The target is the flagellar basal-body rod protein FlgC.

Target sequence: MPSLMNIFDVAGSAMSAQSERLNVTASNLANADSTTGPDGQPYKAKQVVFAVNPLGGARTASGQQVGGVRVTGVVDDPTPMKTTYDPSNPAANSDGYVTMPNVDPVQEMVNMISASRSYQANVETLNTAKNLMLKTLTIGT

Starting binder sequence: DDDDKEVKKAKKKLKKLNKKAQKLLKKAQKKVDKGDPDDKEEIFDLLDKLIINIIAQNGPIAIILIAASQ

Predicted starting complex, target first:
Amino acid sequence: MPSLMNIFDVAGSAMSAQSERLNVTASNLANADSTTGPDGQPYKAKQVVFAVNPLGGARTASGQQVGGVRVTGVVDDPTPMKTTYDPSNPAANSDGYVTMPNVDPVQEMVNMISASRSYQANVETLNTAKNLMLKTLTIGT
Amino acid sequence: DDDDKEVKKAKKKLKKLNKKAQKLLKKAQKKVDKGDPDDKEEIFDLLDKLIINIIAQNGPIAIILIAASQ
């Protein structure tokens, strides 16, 4: 009983971490063609940094250790931004080059759809598992 | 390339984890619907394995999402 509740908390932290990754992917997609970000600079893609949290994990009934996952930060993607020669573009520098976001919008859309479907399925499965757990507590009472 | 190989491995692993999760969920649902008190420990064990599976899915999903952002 207590160990199952701890594992459910670990799964909840994993879902929160995945939700943050989806938010970052959605932001990258929304800004894929932006030459001007919120700070007046070209938008830089972001990525979520994850850490395994063994102290936040739990042991199964068989003694197997399960670690949690937490978001430790959101950082800029270190991939170099694209530059394109377009001297007629108002955002071009003195050499005629425009700095573009380092995001591929077609690939981002495909992966966001896939990740969103997996996230939704996992949320539904966790809710069902919670309901089954609650029902199981009342079996035979 | 090496990145494509990692994404293919992650997609294959995610597919296997999804199949296992569905089997665990169906088995747990059946036993809860039956309502046999002798099954309570088995039901909790199935749910435990199911939750571990969902946690394990985060690895392959992250690999796929990282590849998409590059």
């Amino acid at each position: 009983m207590p160990s199952l509740m701890n594992i459910f908390d670990v799964a909840g932290s994993a879902m929160s971490a995945q939700s943050e990754r989806l938010n970052v992917t959605a932001s990258n997609l929304a800004n894929a063609d932006s030459t001007t970000g919120p700070d007046g600079q070209p938008y830089k893609a972001k990525q979520v940094v994850f850490a395994v949290n063994p102290l936040g994990g739990a042991r199964t009934a068989s003694g197997q250790q399960v670690g949690g996952v937490r978001v430790t930060g959101v950082v800029d993607d270190p991939t170099p931004m694209k530059t394109t020669y377009d001297p007629s573009n108002p955002a071009a520098n003195s050499d005629g080059y425009v700095t573009m976001p380092n995001v591929d919008p077609v690939q981002e859309m495909v992966n966001m759809i896939s990740a969103s479907r997996s996230y939704q399925a996992n949320v539904e499965t966790l809710n069902t598992a919670k309901n089954l757990m609650l029902k199981t507590l009342t079996i035979g009472t | 390339d090496d990145d494509d190989k990692e994404v293919k491995k992650a997609k294959k692993k995610l597919k296997k984890l999804n199949k296992k999760a569905q089997k665990l969920l169906k088995k747990a649902q059946k036993k809860v619907d039956k309502g046999d008190p002798d099954d309570k420990e088995e039901i909790f064990d199935l749910l435990d394995k199911l939750i571990i599976n969902i946690i394990a899915q985060n690895g392959p999903i992250a690999i796929i999402l990282i590849a998409a952002s590059q």

All structures and outcomes here are computed, with the effect of each sequence change inferred from a model rather than measured.

## Candidate 1: positions 40 and 55

Carrying lysine 40 to arginine and isoleucine 55 to alanine, the binder is predicted to attach less firmly than the starting design, which remains the baseline. Both sit on its second helix. Arg40 keeps lysine's contacts with target Thr136 and Ile139, though its hydrogen bond moves from the backbone of Ile139 to that of Thr136. Ile55 packs against target Val10, Ala11 and Val66, whereas alanine only grazes Val10. That lost hydrophobic contact is the likelier cost.

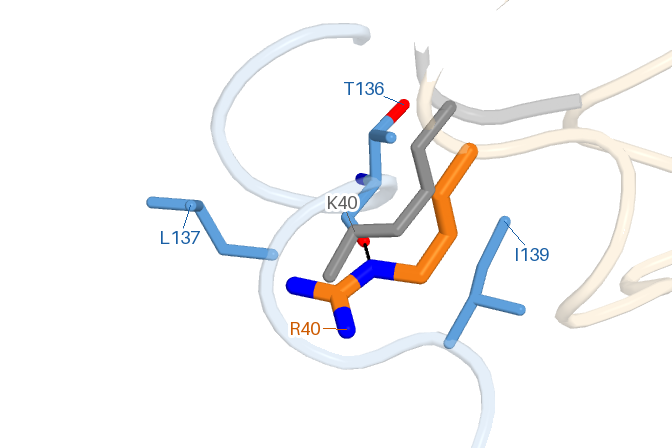
Lysine 40 to arginine near target Thr136, Leu137 and Ile139, with the old side chain gray, the new one orange and target residues blue. The close-ups each come from a single predicted structure, whose polar contacts are dashed; the text follows the consensus of the predictions, so the two can differ.

## Candidate 2: positions 32 and 40

As for valine 32 to tryptophan with lysine 40 to threonine, predicted binding ends up far worse, and the model cannot place the binder reliably. In the baseline, first-helix Val32 rests against target Leu132 and Lys135. Tryptophan may be too bulky there, and threonine may be too short to reach the target's Ile139 backbone.

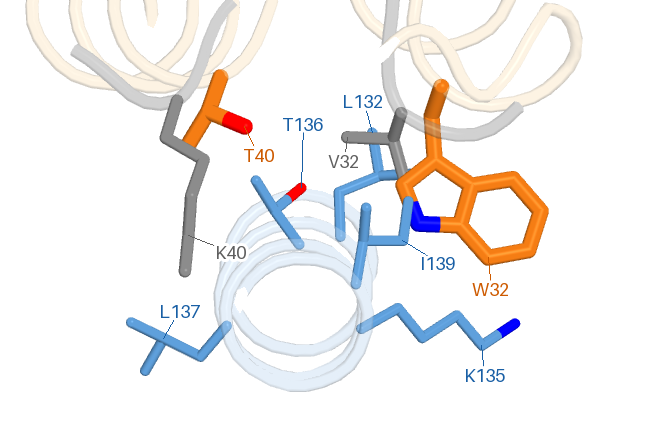
Valine 32 to tryptophan and lysine 40 to threonine near target Leu132, Lys135, Thr136 and Ile139.

## Candidate 3: positions 61 and 68

When isoleucine 61 to asparagine and alanine 68 to leucine enter the second helix, predicted binding holds steady. Asn61 only brushes target Gln18 and Ser118, where isoleucine packs. Leu68 keeps alanine's contact with target Asn111 but loses Glu108, so its extra bulk finds no new partner. The baseline stays.

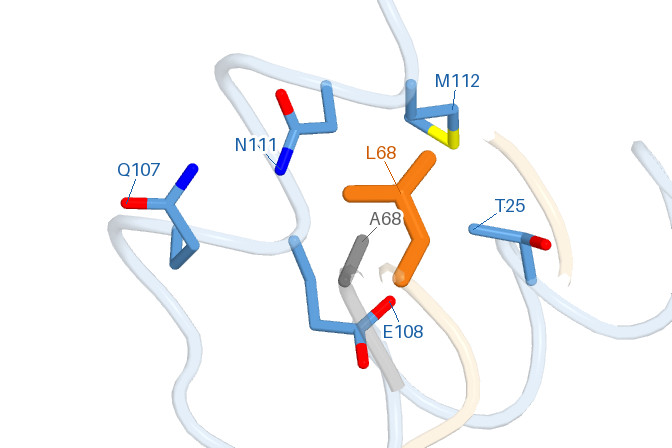
Alanine 68 to leucine near target Thr25, Glu108, Asn111 and Met112.

## Candidate 4: positions 36 and 47

Aspartate 36 to tyrosine with leucine 47 to proline leaves the predicted hold far looser, with no dependable docked structure. The binder's loop residue Asp36 hardly meets the target, but Leu47 lies against target Ala129, Leu132 and Met133. Proline is the stronger suspect, since it removes that leucine and cannot donate the backbone hydrogen bond a helix needs.

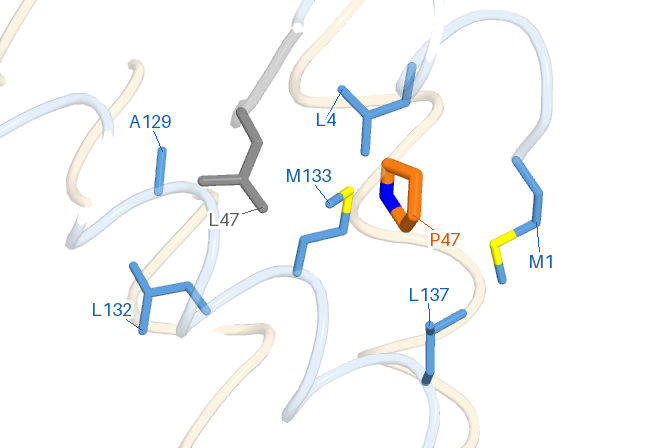
Leucine 47 to proline, laid onto the baseline's pose, near target Ala129, Leu132 and Met133.

## Candidate 5: positions 29 and 48

With glutamine 29 to glutamate and aspartate 48 to glutamate, the binder is expected to attach more firmly. First-helix position 29 touches target Leu132 either way. On the second helix, Asp48 barely reaches target Leu4 and Ile7, while glutamate packs against both. Its extra methylene probably helps by adding reach with the same charge. This becomes the baseline.

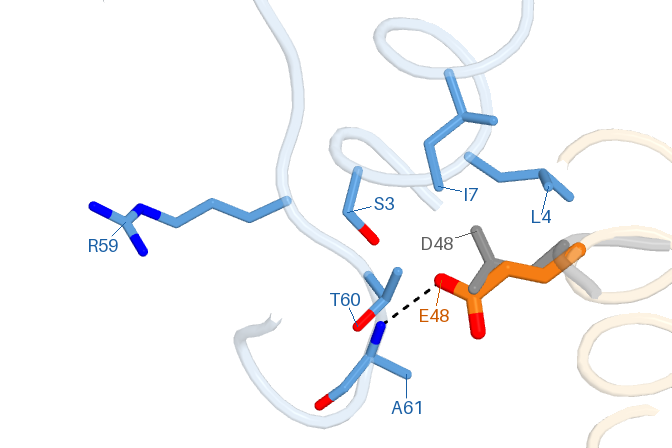
Aspartate 48 to glutamate near target Leu4, Ile7, Thr60 and Ala61.

## Candidate 6: positions 48 and 68

As for glutamate 48 to proline with alanine 68 to valine, the binder ends up binding worse in the model. Pro48 keeps target Leu4 but loses Ile7, and may strain the helix. Val68 adds contact with target Thr25, but alanine's backbone hydrogen bond to target Glu108 disappears. Either replacement could contribute.

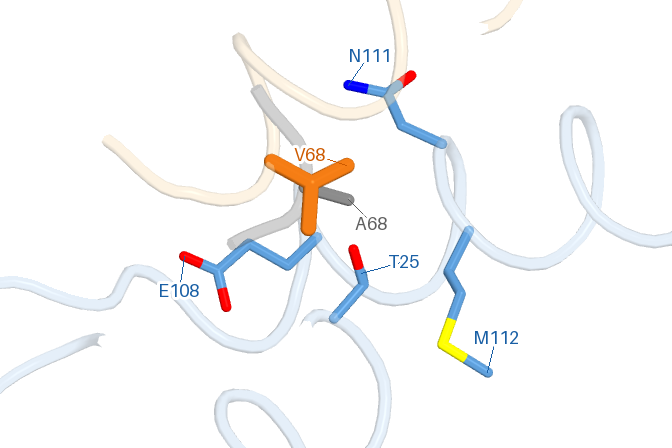
Alanine 68 to valine near target Thr25, Glu108, Asn111 and Met112.

## Candidate 7: positions 44 and 69

When phenylalanine 44 to lysine and serine 69 to histidine are introduced, predicted binding declines. The binder's Phe44 spans a largely hydrophobic patch of target Met1, Leu4, Met133, Thr136 and Leu137, and charged lysine retains only Leu4. At the helix's far end, His69 trades serine's contact with target Thr25 for hydrogen bonds to Asn28 and Asp77, apparently too little to compensate.

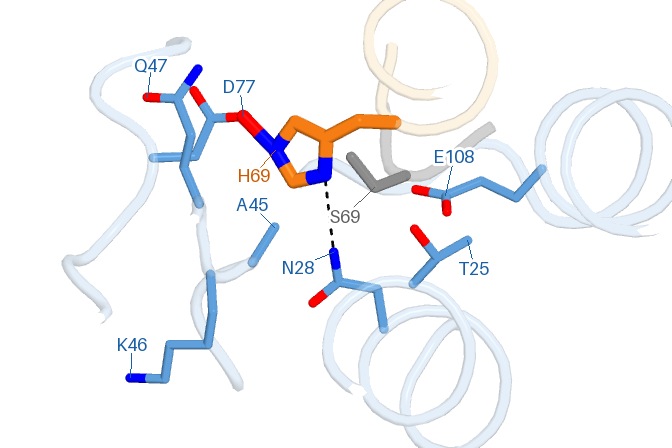
Serine 69 to histidine near target Thr25, Asn28 and Asp77.

## Candidate 8: positions 25 and 68

Leucine 25 to histidine with alanine 68 to lysine loosens the predicted hold. First-helix His25 still meets target Thr128, though with a more polar side chain. Lys68 merely skims target Thr79 and Glu108, giving up alanine's packing and backbone hydrogen bond. A positive charge near a glutamate does not guarantee a salt bridge.

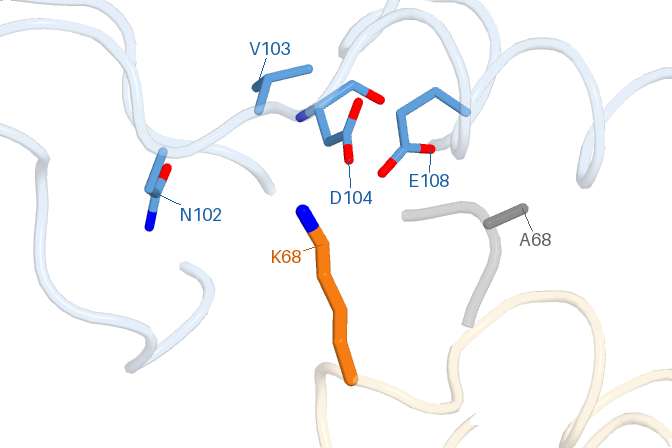
Alanine 68 to lysine near target Asn102, Val103, Asp104 and Glu108, with the old binder laid onto the new pose.

## Candidate 9: positions 35 and 48

Carrying glycine 35 to asparagine and glutamate 48 to isoleucine, the binder is predicted to attach less firmly. Loop position 35 remains marginal to the interface, and Ile48 keeps target Leu4 and Ile7. However, the binder shifts, and its Ile61, Ile64 and Leu65 lose target Ser118, Asn111 and Arg21, respectively. The local contacts do not explain the shift.

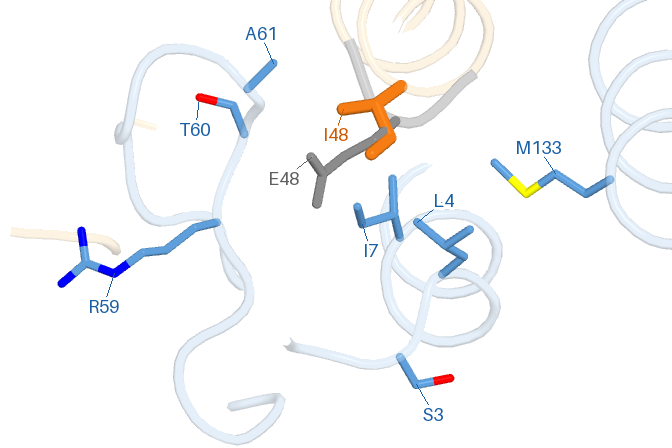
Glutamate 48 to isoleucine near target Leu4, Ile7, Thr60 and Ala61.

## Candidate 10: positions 29 and 58

As for glutamate 29 to glutamine with asparagine 58 to serine, predicted binding ends up about as before. Position 29 again keeps target Leu132. On the second helix, the shorter serine loses Asn58's hydrogen bonds to target Gln18, which suggests they are dispensable here. The baseline keeps Glu29 and Asn58.

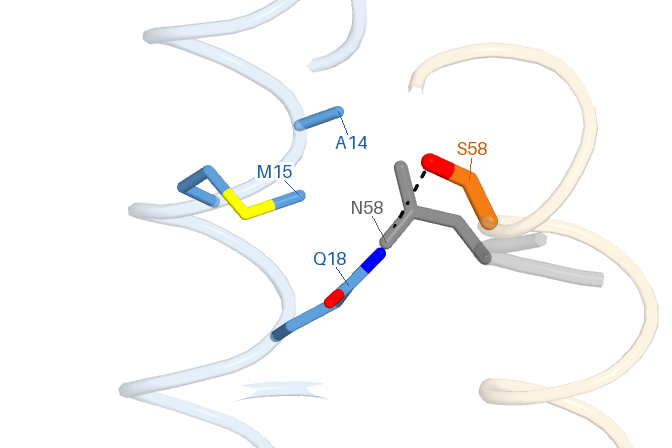
Asparagine 58 to serine near target Ala14, Met15 and Gln18.

## Candidate 11: positions 14 and 50

When leucine 14 to phenylalanine and leucine 50 to methionine go in, predicted binding declines sharply. First-helix Phe14 turns a faint touch on target Ser118 into packing, and second-helix Met50 adds target Ala129 to Thr125. Elsewhere, binder Ile51 loses target Phe8, and binder Asn58 loses its hydrogen bonds to target Gln18. The new side chains may disturb how the binder sits, though these contacts hardly explain so large a drop.

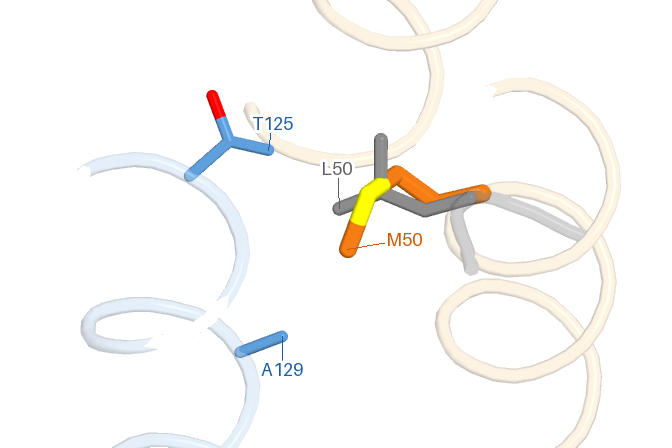
Leucine 50 to methionine near target Thr125 and Ala129.

## Candidate 12: positions 29 and 48

Glutamate 29 to arginine with glutamate 48 to aspartate leaves the modelled hold looser. Arg29 still lies against target Leu132, while Asp48 again falls short of packing on target Leu4 and Ile7. This supports the idea that length matters at position 48, although the charge reversal at 29 could also contribute.

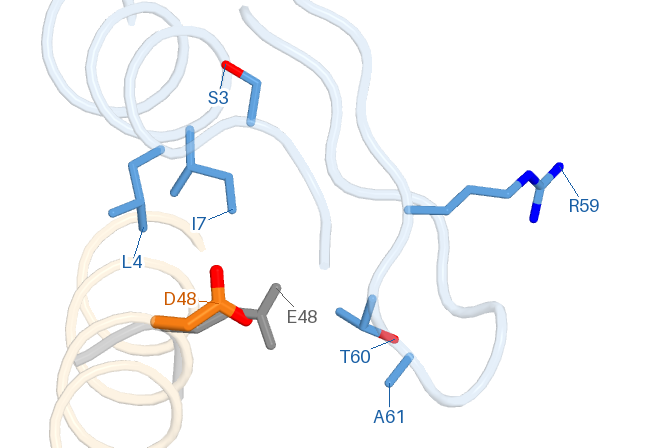
Glutamate 48 to aspartate near target Leu4, Ile7, Thr60 and Ala61.

## Candidate 13: positions 18 and 55

With asparagine 18 to tyrosine and isoleucine 55 to lysine, the binder is predicted to attach far less firmly, and its position becomes uncertain. The binder's first-helix Asn18 has no consistent target partner, whereas Ile55 covers target Val10 and Ala11. Burying a charge against those nonpolar residues is probably costly, and tyrosine's bulk may add to the trouble.

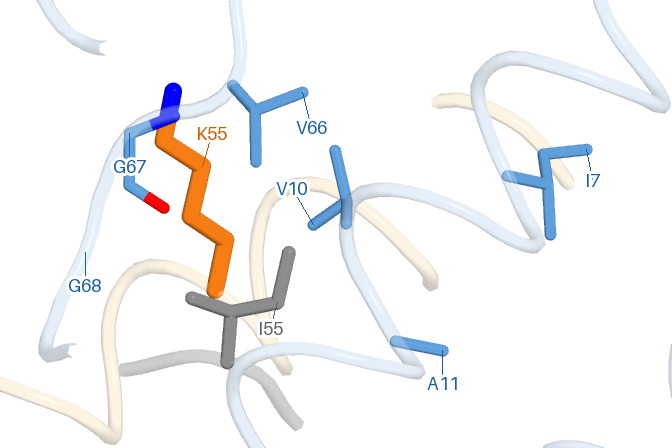
Isoleucine 55 to lysine near target Ile7, Val10, Ala11 and Val66.

## Candidate 14: positions 51 and 68

As for isoleucine 51 to valine with alanine 68 to isoleucine, the binder ends up binding better in the model. The smaller Val51 preserves contact with target Ile7, Phe8 and Leu126. Ile68 loses alanine's backbone hydrogen bond but keeps target Glu108 and Asn111 and adds Thr25, Leu29 and Met112. Neither leucine nor valine reaches that whole patch, so isoleucine's combination of branching and length may be the advantage. Both replacements join the baseline.

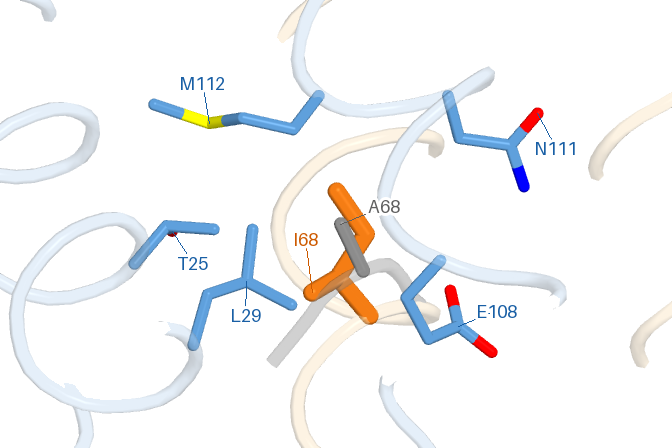
Alanine 68 to isoleucine among target Thr25, Leu29, Glu108, Asn111 and Met112.

## Candidate 15: positions 50 and 70

When leucine 50 to isoleucine and glutamine 70 to asparagine are introduced, predicted binding weakens. The binder's terminal residue makes only glancing contacts either way. Leu50 packs on target Thr125, which isoleucine scarcely touches, so branching closer to the backbone may fit poorly here.

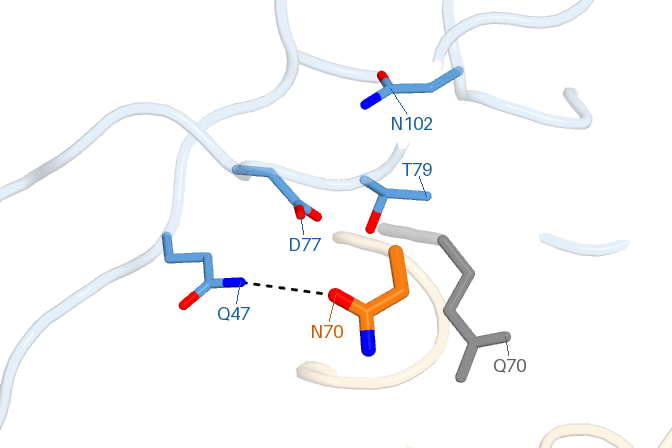
Glutamine 70 to asparagine near target Gln47, Asp77, Thr79 and Asn102.

## Candidate 16: positions 18 and 60

Asparagine 18 to glutamine with proline 60 to alanine tightens the predicted hold. The binder's Gln18, one methylene longer, gains a hydrogen bond to target Ser118. Position 60 has no consistent target contact either way, but removing proline may let the second helix settle. Along that helix, Ile54 and Asn58 gain backbone-mediated hydrogen bonds to target Asn122 and Ala14, respectively, while Gln57 loses its bond to Asn122. Either replacement could be helping, and both enter the baseline.

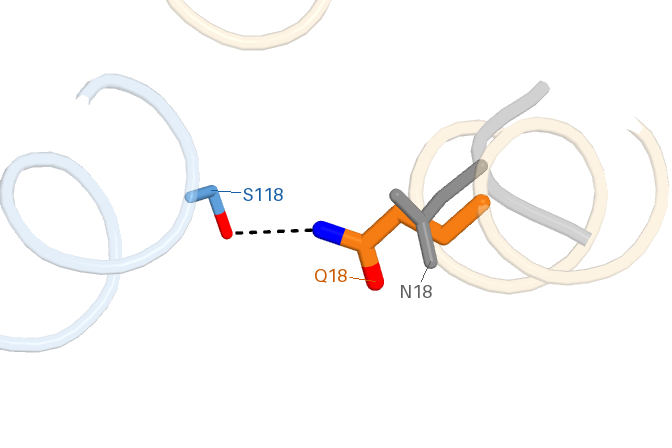
Asparagine 18 to glutamine beside target Ser118.

## Candidate 17: positions 18 and 28

Carrying glutamine 18 to glutamate and alanine 28 to arginine, the binder is expected to attach far less firmly, and no trustworthy pose emerges. Glutamate replaces the neutral amide that bonds to target Ser118 with a charge. Also on the first helix, Ala28 just grazes target Leu132, and arginine may not fit there. Both explanations are tentative.

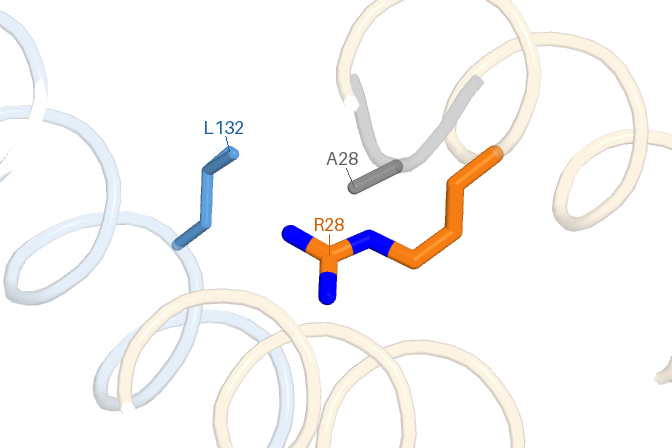
Alanine 28 to arginine, laid onto the baseline's pose, near target Leu132.

## Candidate 18: positions 44 and 54

As for phenylalanine 44 to isoleucine with isoleucine 54 to tyrosine, predicted binding ends up far worse. Ile44 touches target Leu4 and Met133 but loses Met1, Thr136 and Leu137. Tyr54 reaches target Ala11 and Met15 while giving up Thr125, and binder Leu50 and Val51 lose target Thr125 and Leu126, respectively. Shrinking one hydrophobic anchor while enlarging another probably upsets the helix's fit.

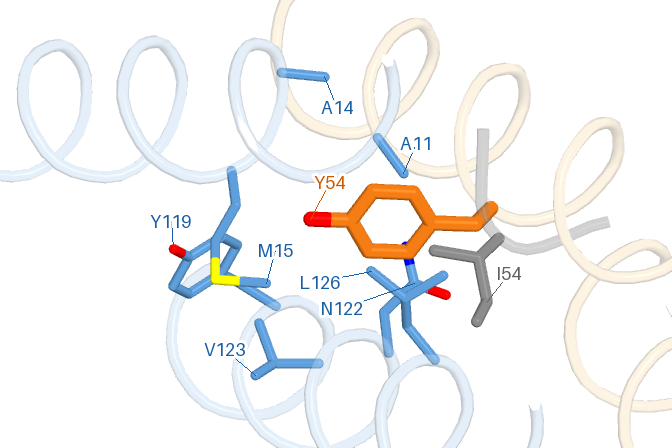
Isoleucine 54 to tyrosine near target Ala11, Met15, Asn122 and Leu126.

## What the predictions favor for FlgC

Candidate 16 is the best design overall, with a confidently modelled interface and far better predicted binding than the start. It carries forward Gln18, Glu29, Glu48, Val51, Ala60 and Ile68.

Final binder sequence: DDDDKEVKKAKKKLKKLQKKAQKLLKKAEKKVDKGDPDDKEEIFDLLEKLVINIIAQNGAIAIILIAISQ

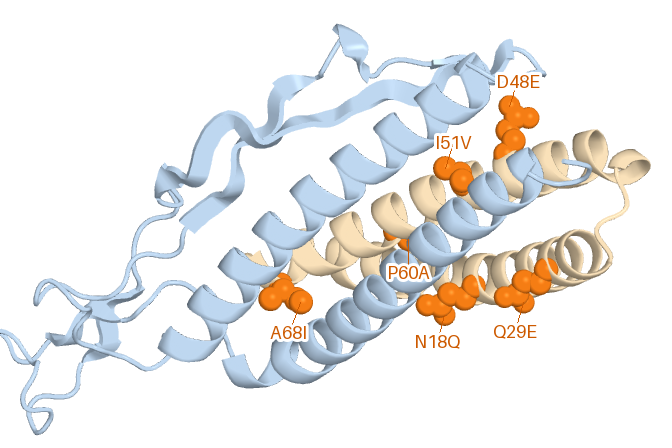
The final complex, with the target pale blue, the binder pale orange and side chains that differ from the start as orange spheres.

The predictions favor a long hydrophobic face on the binder's second helix. Phe44 provides a broad ring over target Met1, Leu4 and Leu137, and Leu47 covers target Ala129, Leu132 and Met133. Medium-sized aliphatic side chains suit binder positions 50, 51, 54 and 55, facing target Ile7, Phe8, Val10, Ala11, Thr125 and Leu126. Further along, binder Leu65 and Ile68 cover the patch around target Leu22, Thr25, Leu29 and Met112.

Among polar residues, reach seems to matter. The favored binder has Gln18 bonding to target Ser118, Lys40 to the backbone of target Ile139, and Glu48 to that of target Ala61. Its positions 29, 58 and 61 appear more forgiving.

The predictions argue against charges at binder positions 44, 55 and 68, prolines within the second helix, and bulky rings at 14, 18, 32 and 54. Because every replacement comes paired with another, these preferences for individual positions remain inferences.